Interviewer: The target is Rap1a immunity protein domain-containing protein, from a Gammaproteobacteria bacterium.

Target sequence: MRRKGLLKWTLAALLISSAHSAKALNATRCVFLAKAYEFHLQDPATLSQSQAFDAAFFLGYVAGFVGAERSFTLPRESTLADWADIVGRFAKTHPELHDRSRAECVFKALTEAFQQA

Starting minibinder: MSDEELEELKRKLTEAFEKFVRRVKENPEDPEEAAEEFIKEVEEIIENAIRRLREEGEDDDEDEKALKYVQYPVVQKARAIVEKFKKQ

Modelled complex:
């Protein structure tokens, strides 16, 4: 089960497509990134346990994606906070993508921010 | 990882946290012991969730790293509560 290296490098976004119209708000979807990012921006003292979980999961997911993905050239001084802002803002400003997989949205957000043709 | 799996995990972590808070309130002179048990319980819950992902063929490194990251803010919140009781 180690084909994941190739999948991680080129396109979780290309292989994962959302078909769930009635379940658009589940945690596997891009809308999760937008909501969890909003929690991430709030004072931790104001969050419920569920909200705090979502914010932490969001950060860990972004860190894991960047660590596994080989197709980006990341700025040397960029941080997890920078990547989380890019991903979260992307998801918030693209509601048309909310039913897409969260992996696809992370890939698109970071590609748009860091990759040039 | 499905919404159902994520909600079950959140439920288990919330129950563990509520147990920790009750223990600190009932025995405010020993908050560190309650925190140690809570951290151990959180680690076990997370490890079990990761094992389930692997057994289901969802060998997704992103989800596993996300679950490992959940431990940091949960543990930090527990430590903040301990410090609050120690300063009183």
């Amino acid at each position: 089960m180690r084909r994941k290296g190739l999948l991680k490098w080129t396109l979780a976004a290309l292989l994962i497509s959302s078909a769930h119209s009635a379940k658009a708000l589940n945690a596997t979807r891009c809308v999760f990134l937008a909501k969890a990012y909003e929690f991430h921006l709030q004072d931790p003292a104001t969050l419920s346990q569920s909200q705090a979980f979502d914010a932490a999961f969001f950060l860990g997911y972004v860190a894991g994606f960047v660590g596994a993905e080989r197709s980006f050239t990341l700025p040397r001084e960029s941080t997890l906070a920078d990547w989380a802002d890019i991903v979260g803002r992307f998801a918030k400003t693209h509601p048309e993508l909310h039913d897409r997989s969260r992996a696809e949205c992370v890939f698109k957000a970071l590609t748009e921010a860091f990759q040039q043709a | 990882m499905s919404d159902e799996e994520l909600e079950e995990l959140k439920r288990k972590l919330t129950e563990a946290f509520e147990k920790f808070v009750r223990r600190v309130k009932e025995n405010p002179e020993d908050p560190e012991e309650a925190a140690e048990e809570f951290i151990k319980e959180v680690e076990e819950i997370i490890e079990n969730a990761i094992r389930r992902l692997r057994e289901e063929g969802e060998d997704d490194d992103e989800d596993e790293k996300a679950l490992k990251y959940v431990q940091y803010p949960v543990v930090q919140k527990a430590r903040a509560i301990v410090e609050k009781f120690k300063k009183q």

Designer: All structures here are modelled, so every effect on binding is a prediction, not a measurement.

Interviewer: K65S replaces a lysine on the binder's third helix that rests against target Gly64. Which way does affinity move?

Designer: Sharply upward, the predictions say. Ser65 hydrogen-bonds to the backbone of target Gly60 and Gly64, and binder Thr14 gains a hydrogen bond to target Gln49. Glycines leave the backbone exposed, which probably suits a short polar side chain. This becomes the working design.

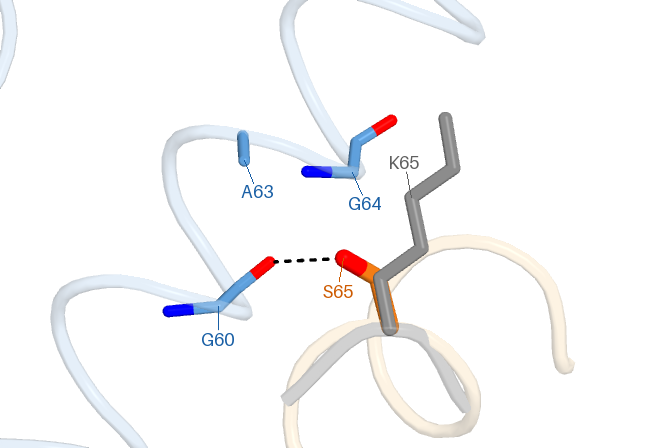
K65S beside target Gly60, Ala63 and Gly64, with the old side chain gray, the new one orange and target residues blue. Here and below, any dashes link polar atoms that lie close in one sampled model; the description keeps to bonds found in a majority of the models.

Interviewer: Binder Leu13 touches target Phe53, and binder Ala66 sits against target Phe57 and Tyr61. Do L13D and A66M leave binding intact?

Designer: No, predicted binding suffers badly, and no reliable complex emerges. A charge against an aromatic ring or crowding at position 66 could each explain it.

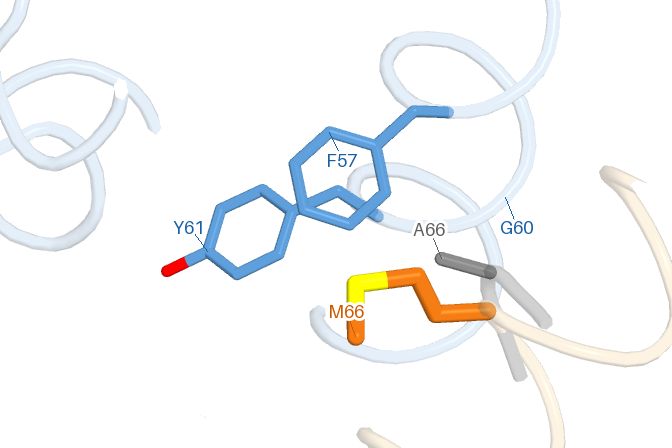
A66M with target Phe57, Gly60 and Tyr61.

Interviewer: Binder Leu9 also touches target Phe53, while binder Asp63 forms a salt bridge with target Arg102. Do L9R and D63F gain or lose affinity?

Designer: They likely lose a great deal, and the binder's placement becomes uncertain. The pair gives up both a nonpolar contact and a charge pairing, so either may matter.

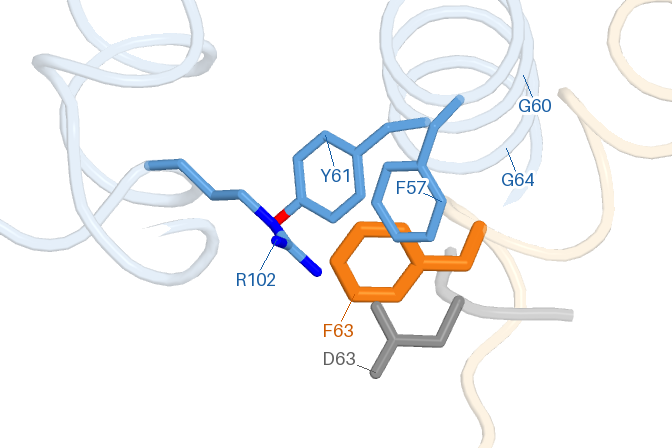
D63F overlaid on the earlier pose, near target Phe57, Tyr61 and Arg102.

Interviewer: Does A66P alone, at the alanine against target Phe57 and Tyr61, improve affinity?

Designer: No, predicted affinity plunges, with no dependable pose. Proline lacks the backbone hydrogen a helix needs, so it may distort the third helix where it meets the target.

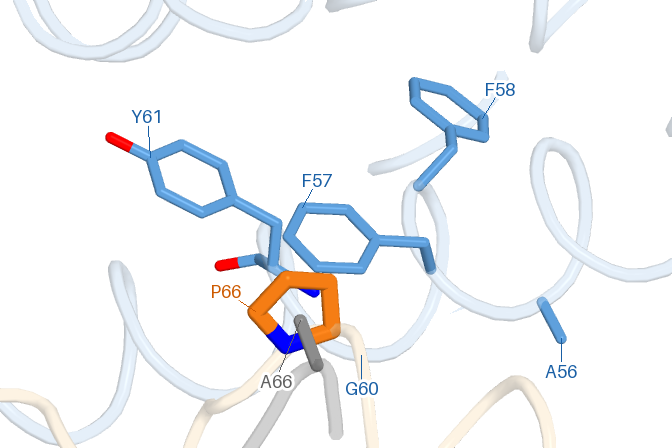
A66P overlaid on the earlier pose, by target Phe57, Gly60 and Tyr61.

Interviewer: Binder Glu62 lies against target Tyr61 and Phe65, and binder Pro73 against target Ala56. Where do E62S and P73W take affinity?

Designer: In neither direction, as modelled. Ser62 keeps both neighbours and hydrogen-bonds to the Phe65 backbone, while Trp73 adds target Ala52. But binder Tyr69 leaves target Ala63 and Leu80, so gains and losses may cancel. The working design stays.

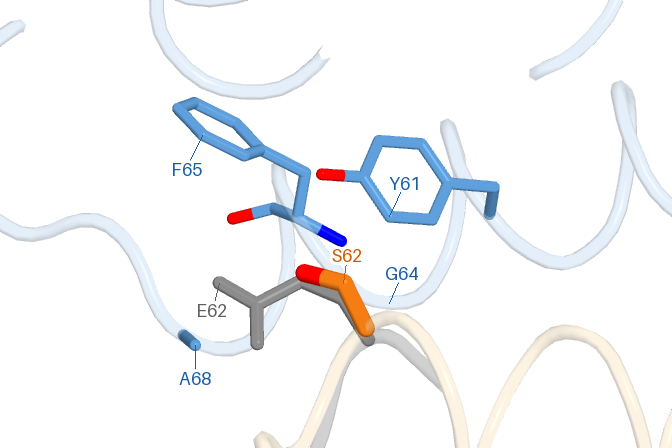
E62S with target Tyr61, Gly64, Phe65 and Ala68.

Interviewer: Binder Asp3 touches target Asn26 and hydrogen-bonds to the Ala27 backbone. Binder Lys10 contacts target Ser50 and Phe53 and pairs with Asp54. Does binding survive D3A and K10Q, plus A66I against target Phe57 and Tyr61?

Designer: It is predicted to be severely impaired, without a credible pose. Polar anchors disappear while position 66 grows bulkier, and I can't separate those effects.

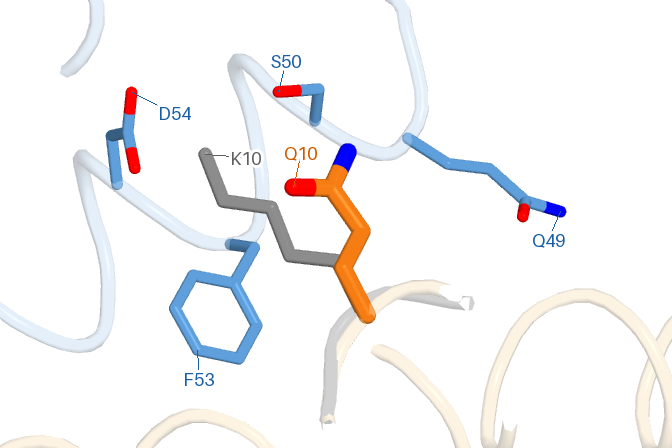
K10Q overlaid on the earlier pose, near target Ser50, Phe53 and Asp54.

Interviewer: L6F changes a first-helix leucine touching target Phe53 and Phe57. Is that a gain or a loss?

Designer: Likely a loss. Phe6 additionally reaches target Ala27 and Phe32, but binder Thr14 loses its hydrogen bond to target Gln49. Perhaps the larger ring nudges the helix. More contacts need not mean a better fit.

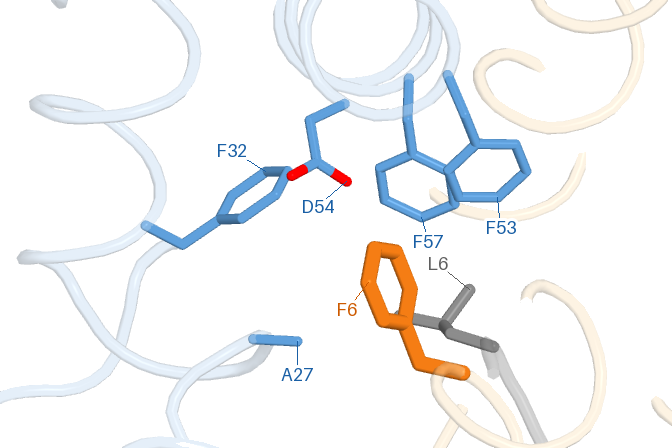
L6F among target Ala27, Phe32, Phe53 and Phe57.

Interviewer: Binder Ser65 bonds to the backbone of target Gly60 and Gly64, and binder Leu67 grazes target Phe57. Do S65D and L67E improve affinity?

Designer: No, computed affinity falls steeply, and no convincing complex forms. Aspartate cannot donate a hydrogen bond as serine does, and glutamate puts a charge near an aromatic surface. Either could be costly.

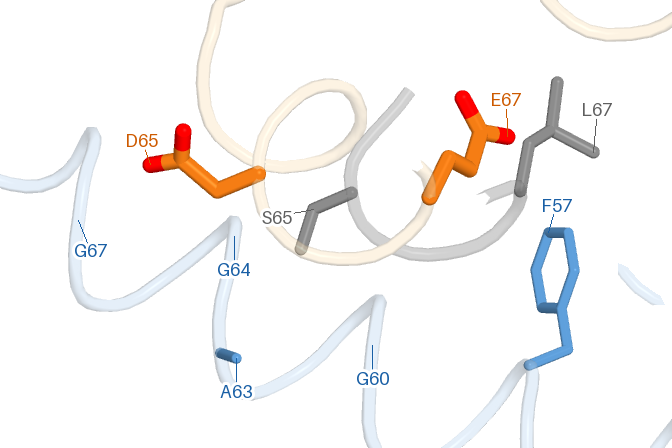
S65D and L67E overlaid on the earlier pose, with target Phe57, Gly60 and Gly64.

Interviewer: Take L13M, at the leucine on target Phe53, with A66N, at the alanine on target Phe57 and Tyr61. Which direction?

Designer: Far downward in the predictions, with the pose unresolved. Methionine is a mild substitute for leucine, so I suspect the larger, polar Asn66, though this step doesn't isolate it.

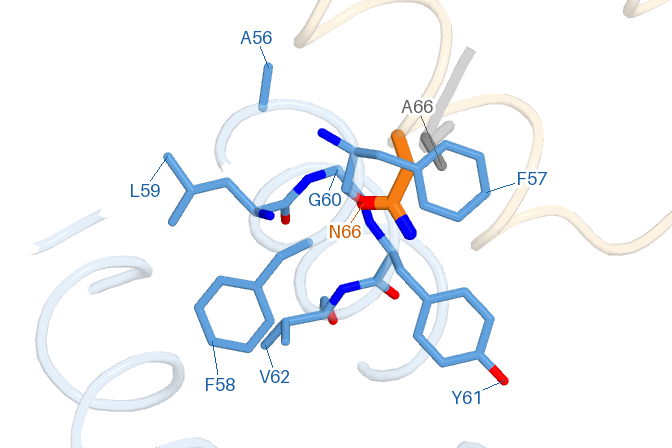
A66N overlaid on the earlier pose, near target Phe57, Gly60 and Tyr61.

Interviewer: D3E lengthens the aspartate that touches target Asn26 and bonds to the Ala27 backbone. Is binding preserved?

Designer: No, it is predicted to weaken. Glu3 touches only Ala27, without the hydrogen bond. The charge is the same, so side-chain length probably matters at this target loop.

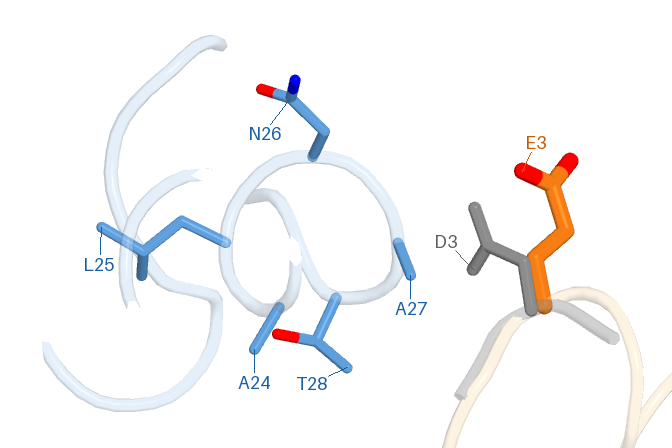
D3E beside target Leu25, Asn26, Ala27 and Thr28.

Interviewer: Binder Phe17 leans on target Gln49. Should F17I gain or lose affinity?

Designer: It is expected to lose some. Ile17 still touches Gln49, so the contacts don't explain the drop.

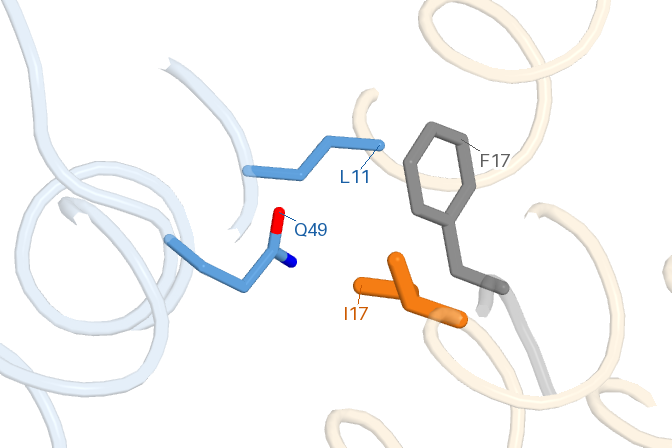
F17I with target Leu11 and Gln49.

Interviewer: Binder Leu9 rests on target Phe53, and binder Lys77 just brushes target Gln49. Do L9K and K77R improve affinity?

Designer: No, modelled affinity drops heavily. Arg77 hydrogen-bonds to Gln49, but Lys9 has no lasting target contact and the binder shifts position. Both steps that put a charge at position 9 fare badly, suggesting it needs to stay nonpolar.

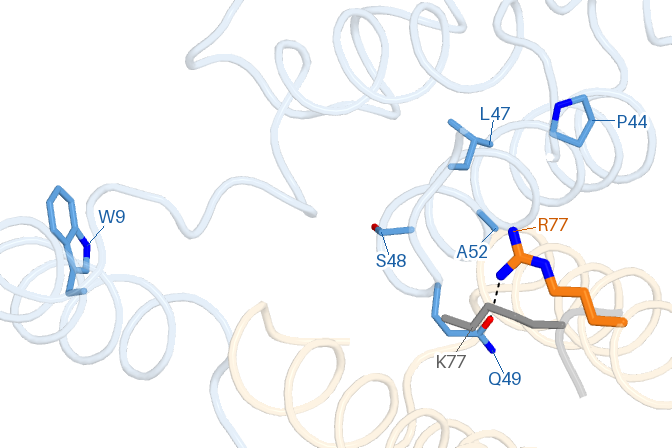
K77R near target Pro44, Leu47, Gln49 and Ala52.

Interviewer: Now K77R, at that lysine brushing target Gln49, comes with V74F, at a valine with no consistent target contact. Which way does affinity go?

Designer: Upward, as predicted. Phe74 settles against target Gln49 and Phe53, while Arg77 hydrogen-bonds to the backbone of target Pro44 and Leu47. Binder Asp61 also meets target Ala68. The pair seems to extend the interface, though neither edit earns sole credit. Both enter the working design.

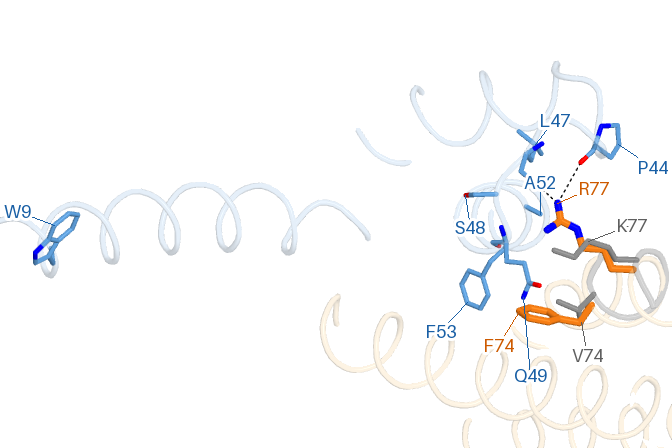
K77R and V74F with target Pro44, Leu47, Gln49 and Phe53.

Interviewer: Binder Glu26, on the first helix, makes no regular target contact. Does E26A leave binding intact?

Designer: Yes, predicted binding is essentially untouched. Ala26 stays clear of the target too, which probably explains it. The edit isn't kept.

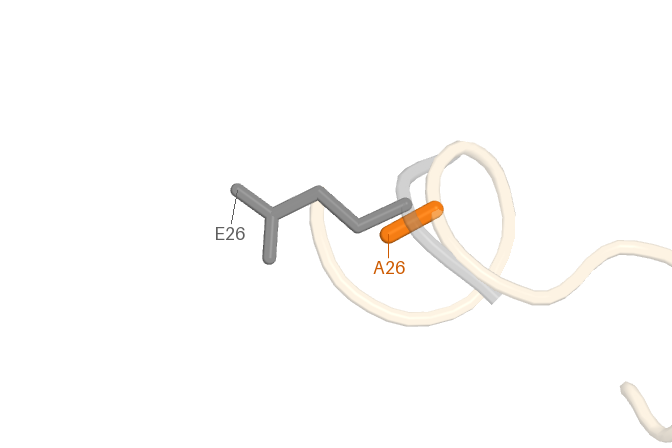
E26A, with no target residue close enough to draw.

Interviewer: Binder Phe17 touches target Gln49, binder Asp61 touches target Ala68, and binder Ala66 meets target Phe57 and Tyr61. Do F17W, D61S and A66V gain or lose?

Designer: They likely lose affinity, though the complex holds. Trp17 stays on Gln49, Ser61 only skims target Gly64 and Ala68, and Val66 adds target Gly60. Binder Asp63 loses its salt bridge to target Arg102. Valine may just fit while displacing its neighbours, but any of these edits could contribute.

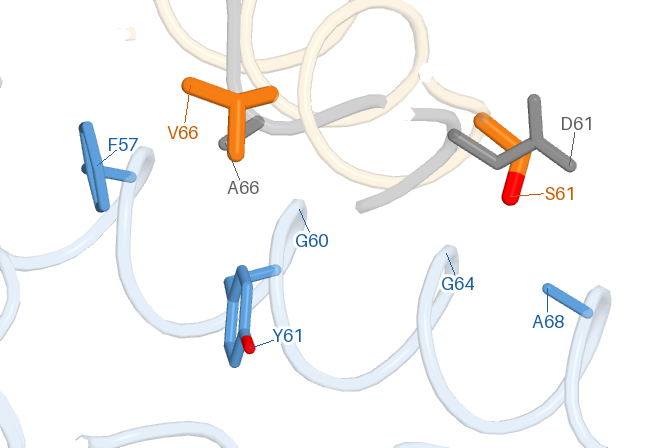
A66V and D61S with target Phe57, Gly60, Tyr61, Gly64 and Ala68.

Interviewer: Binder Asp3 now bonds to the target backbone from Leu25 to Ala27. Does D3E improve affinity alongside S65N and A66H, which replace the serine bonded to target Gly60 and Gly64 and the alanine against Phe57 and Tyr61?

Designer: No, a large drop is predicted, and no trustworthy pose remains. D3E was already unfavourable alone, and enlarging positions 65 and 66 may keep the helix from sitting close.

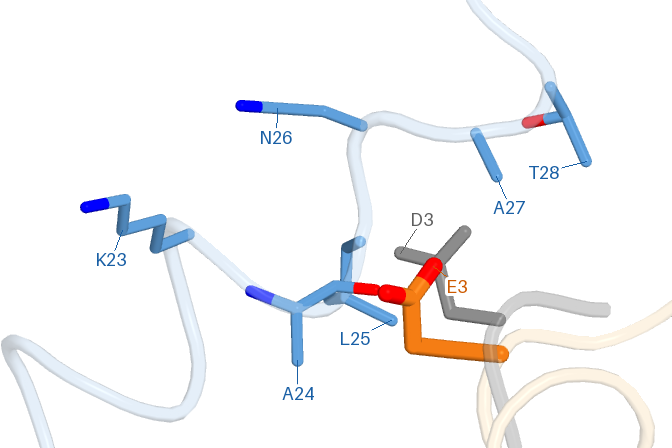
D3E overlaid on the earlier pose, beside target Leu25, Asn26 and Ala27.

Interviewer: Binder Pro73 touches target Ala52 and Ala56. In which direction does P73V shift affinity?

Designer: Neither, by the predictions. Val73 keeps only Ala56, which binder Tyr69 and Val70 now also touch, while binder Arg77 loses its bond to target Leu47. These trades may balance, and the working design stays.

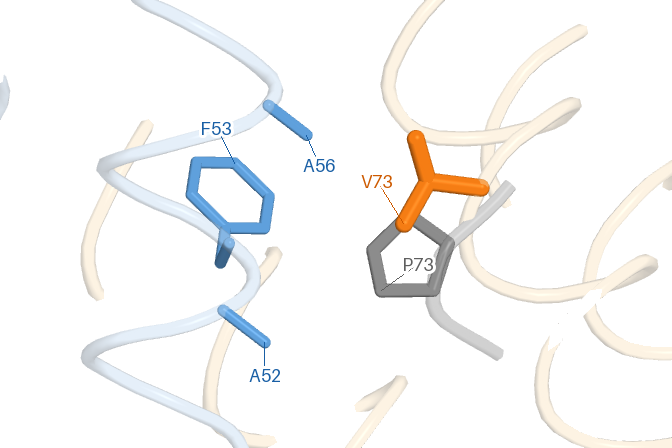
P73V with target Ala52, Phe53 and Ala56.

Interviewer: Suppose P73V, by target Ala52 and Ala56, joins L6I and T14I. Binder Leu6 touches target Phe53 and Phe57, and binder Thr14 has only slight contact with target Gln49. Does binding hold?

Designer: Yes, and it is predicted to improve. Ile6 adds target Ala27, Ile14 lies against target Gln49 and Ser50, and Val73 touches Ala56. Binder Asp3 gains hydrogen bonds to target Thr28 while losing one to Asn26. Since P73V alone was neutral, closer packing by one or both isoleucines is the likelier cause. All three edits are kept.

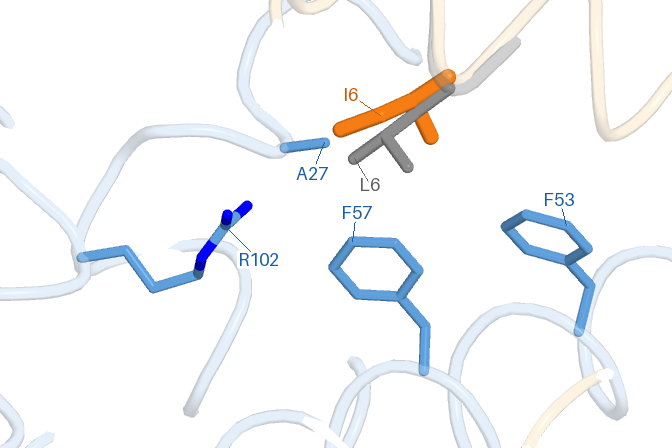
L6I among target Ala27, Phe53, Phe57 and Arg102, with the old binder overlaid on the new pose.

Interviewer: Which design is best overall?

Designer: That one, carrying L6I, T14I, K65S, P73V, V74F and K77R. It is predicted to bind far better than the starting design.

Final sequence: MSDEEIEELKRKLIEAFEKFVRRVKENPEDPEEAAEEFIKEVEEIIENAIRRLREEGEDDDEDESALKYVQYVFVQRARAIVEKFKKQ

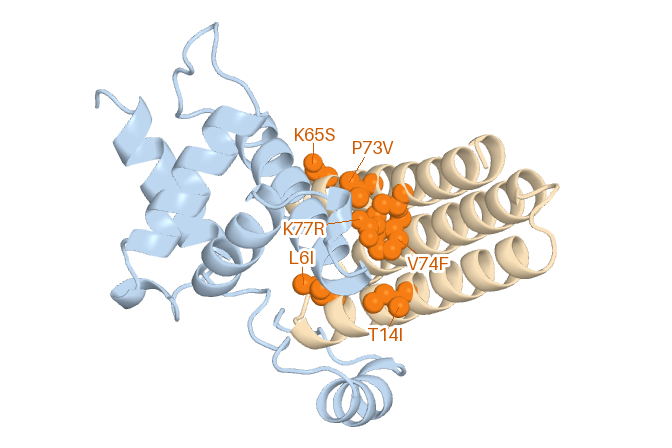
The final complex, with the target pale blue, the binder pale orange and side chains that differ from the start as orange spheres.

Interviewer: What does this target want from a binder?

Designer: The predictions favor nonpolar side chains around target Phe53 and Phe57, supplied by binder Ile6, Leu9, Leu13, Val70 and Phe74, with Ile14 and Phe17 beside target Gln49. Along the target's Gly60 and Gly64 they favor small residues: serine at binder position 65 to bond with the backbone, and alanine at 66.

Around that core, the favored design has binder Asp3 and Arg77 bonding to target loops, and binder Lys10 and Asp63 pairing with target Asp54 and Arg102. Position 73 appears tolerant. The predictions argue against proline or bulk at 66, phenylalanine at 6, glutamate at 3 and isoleucine at 17. Charges at 9, 13, 65 or 67 also look risky, though that evidence comes from combined edits.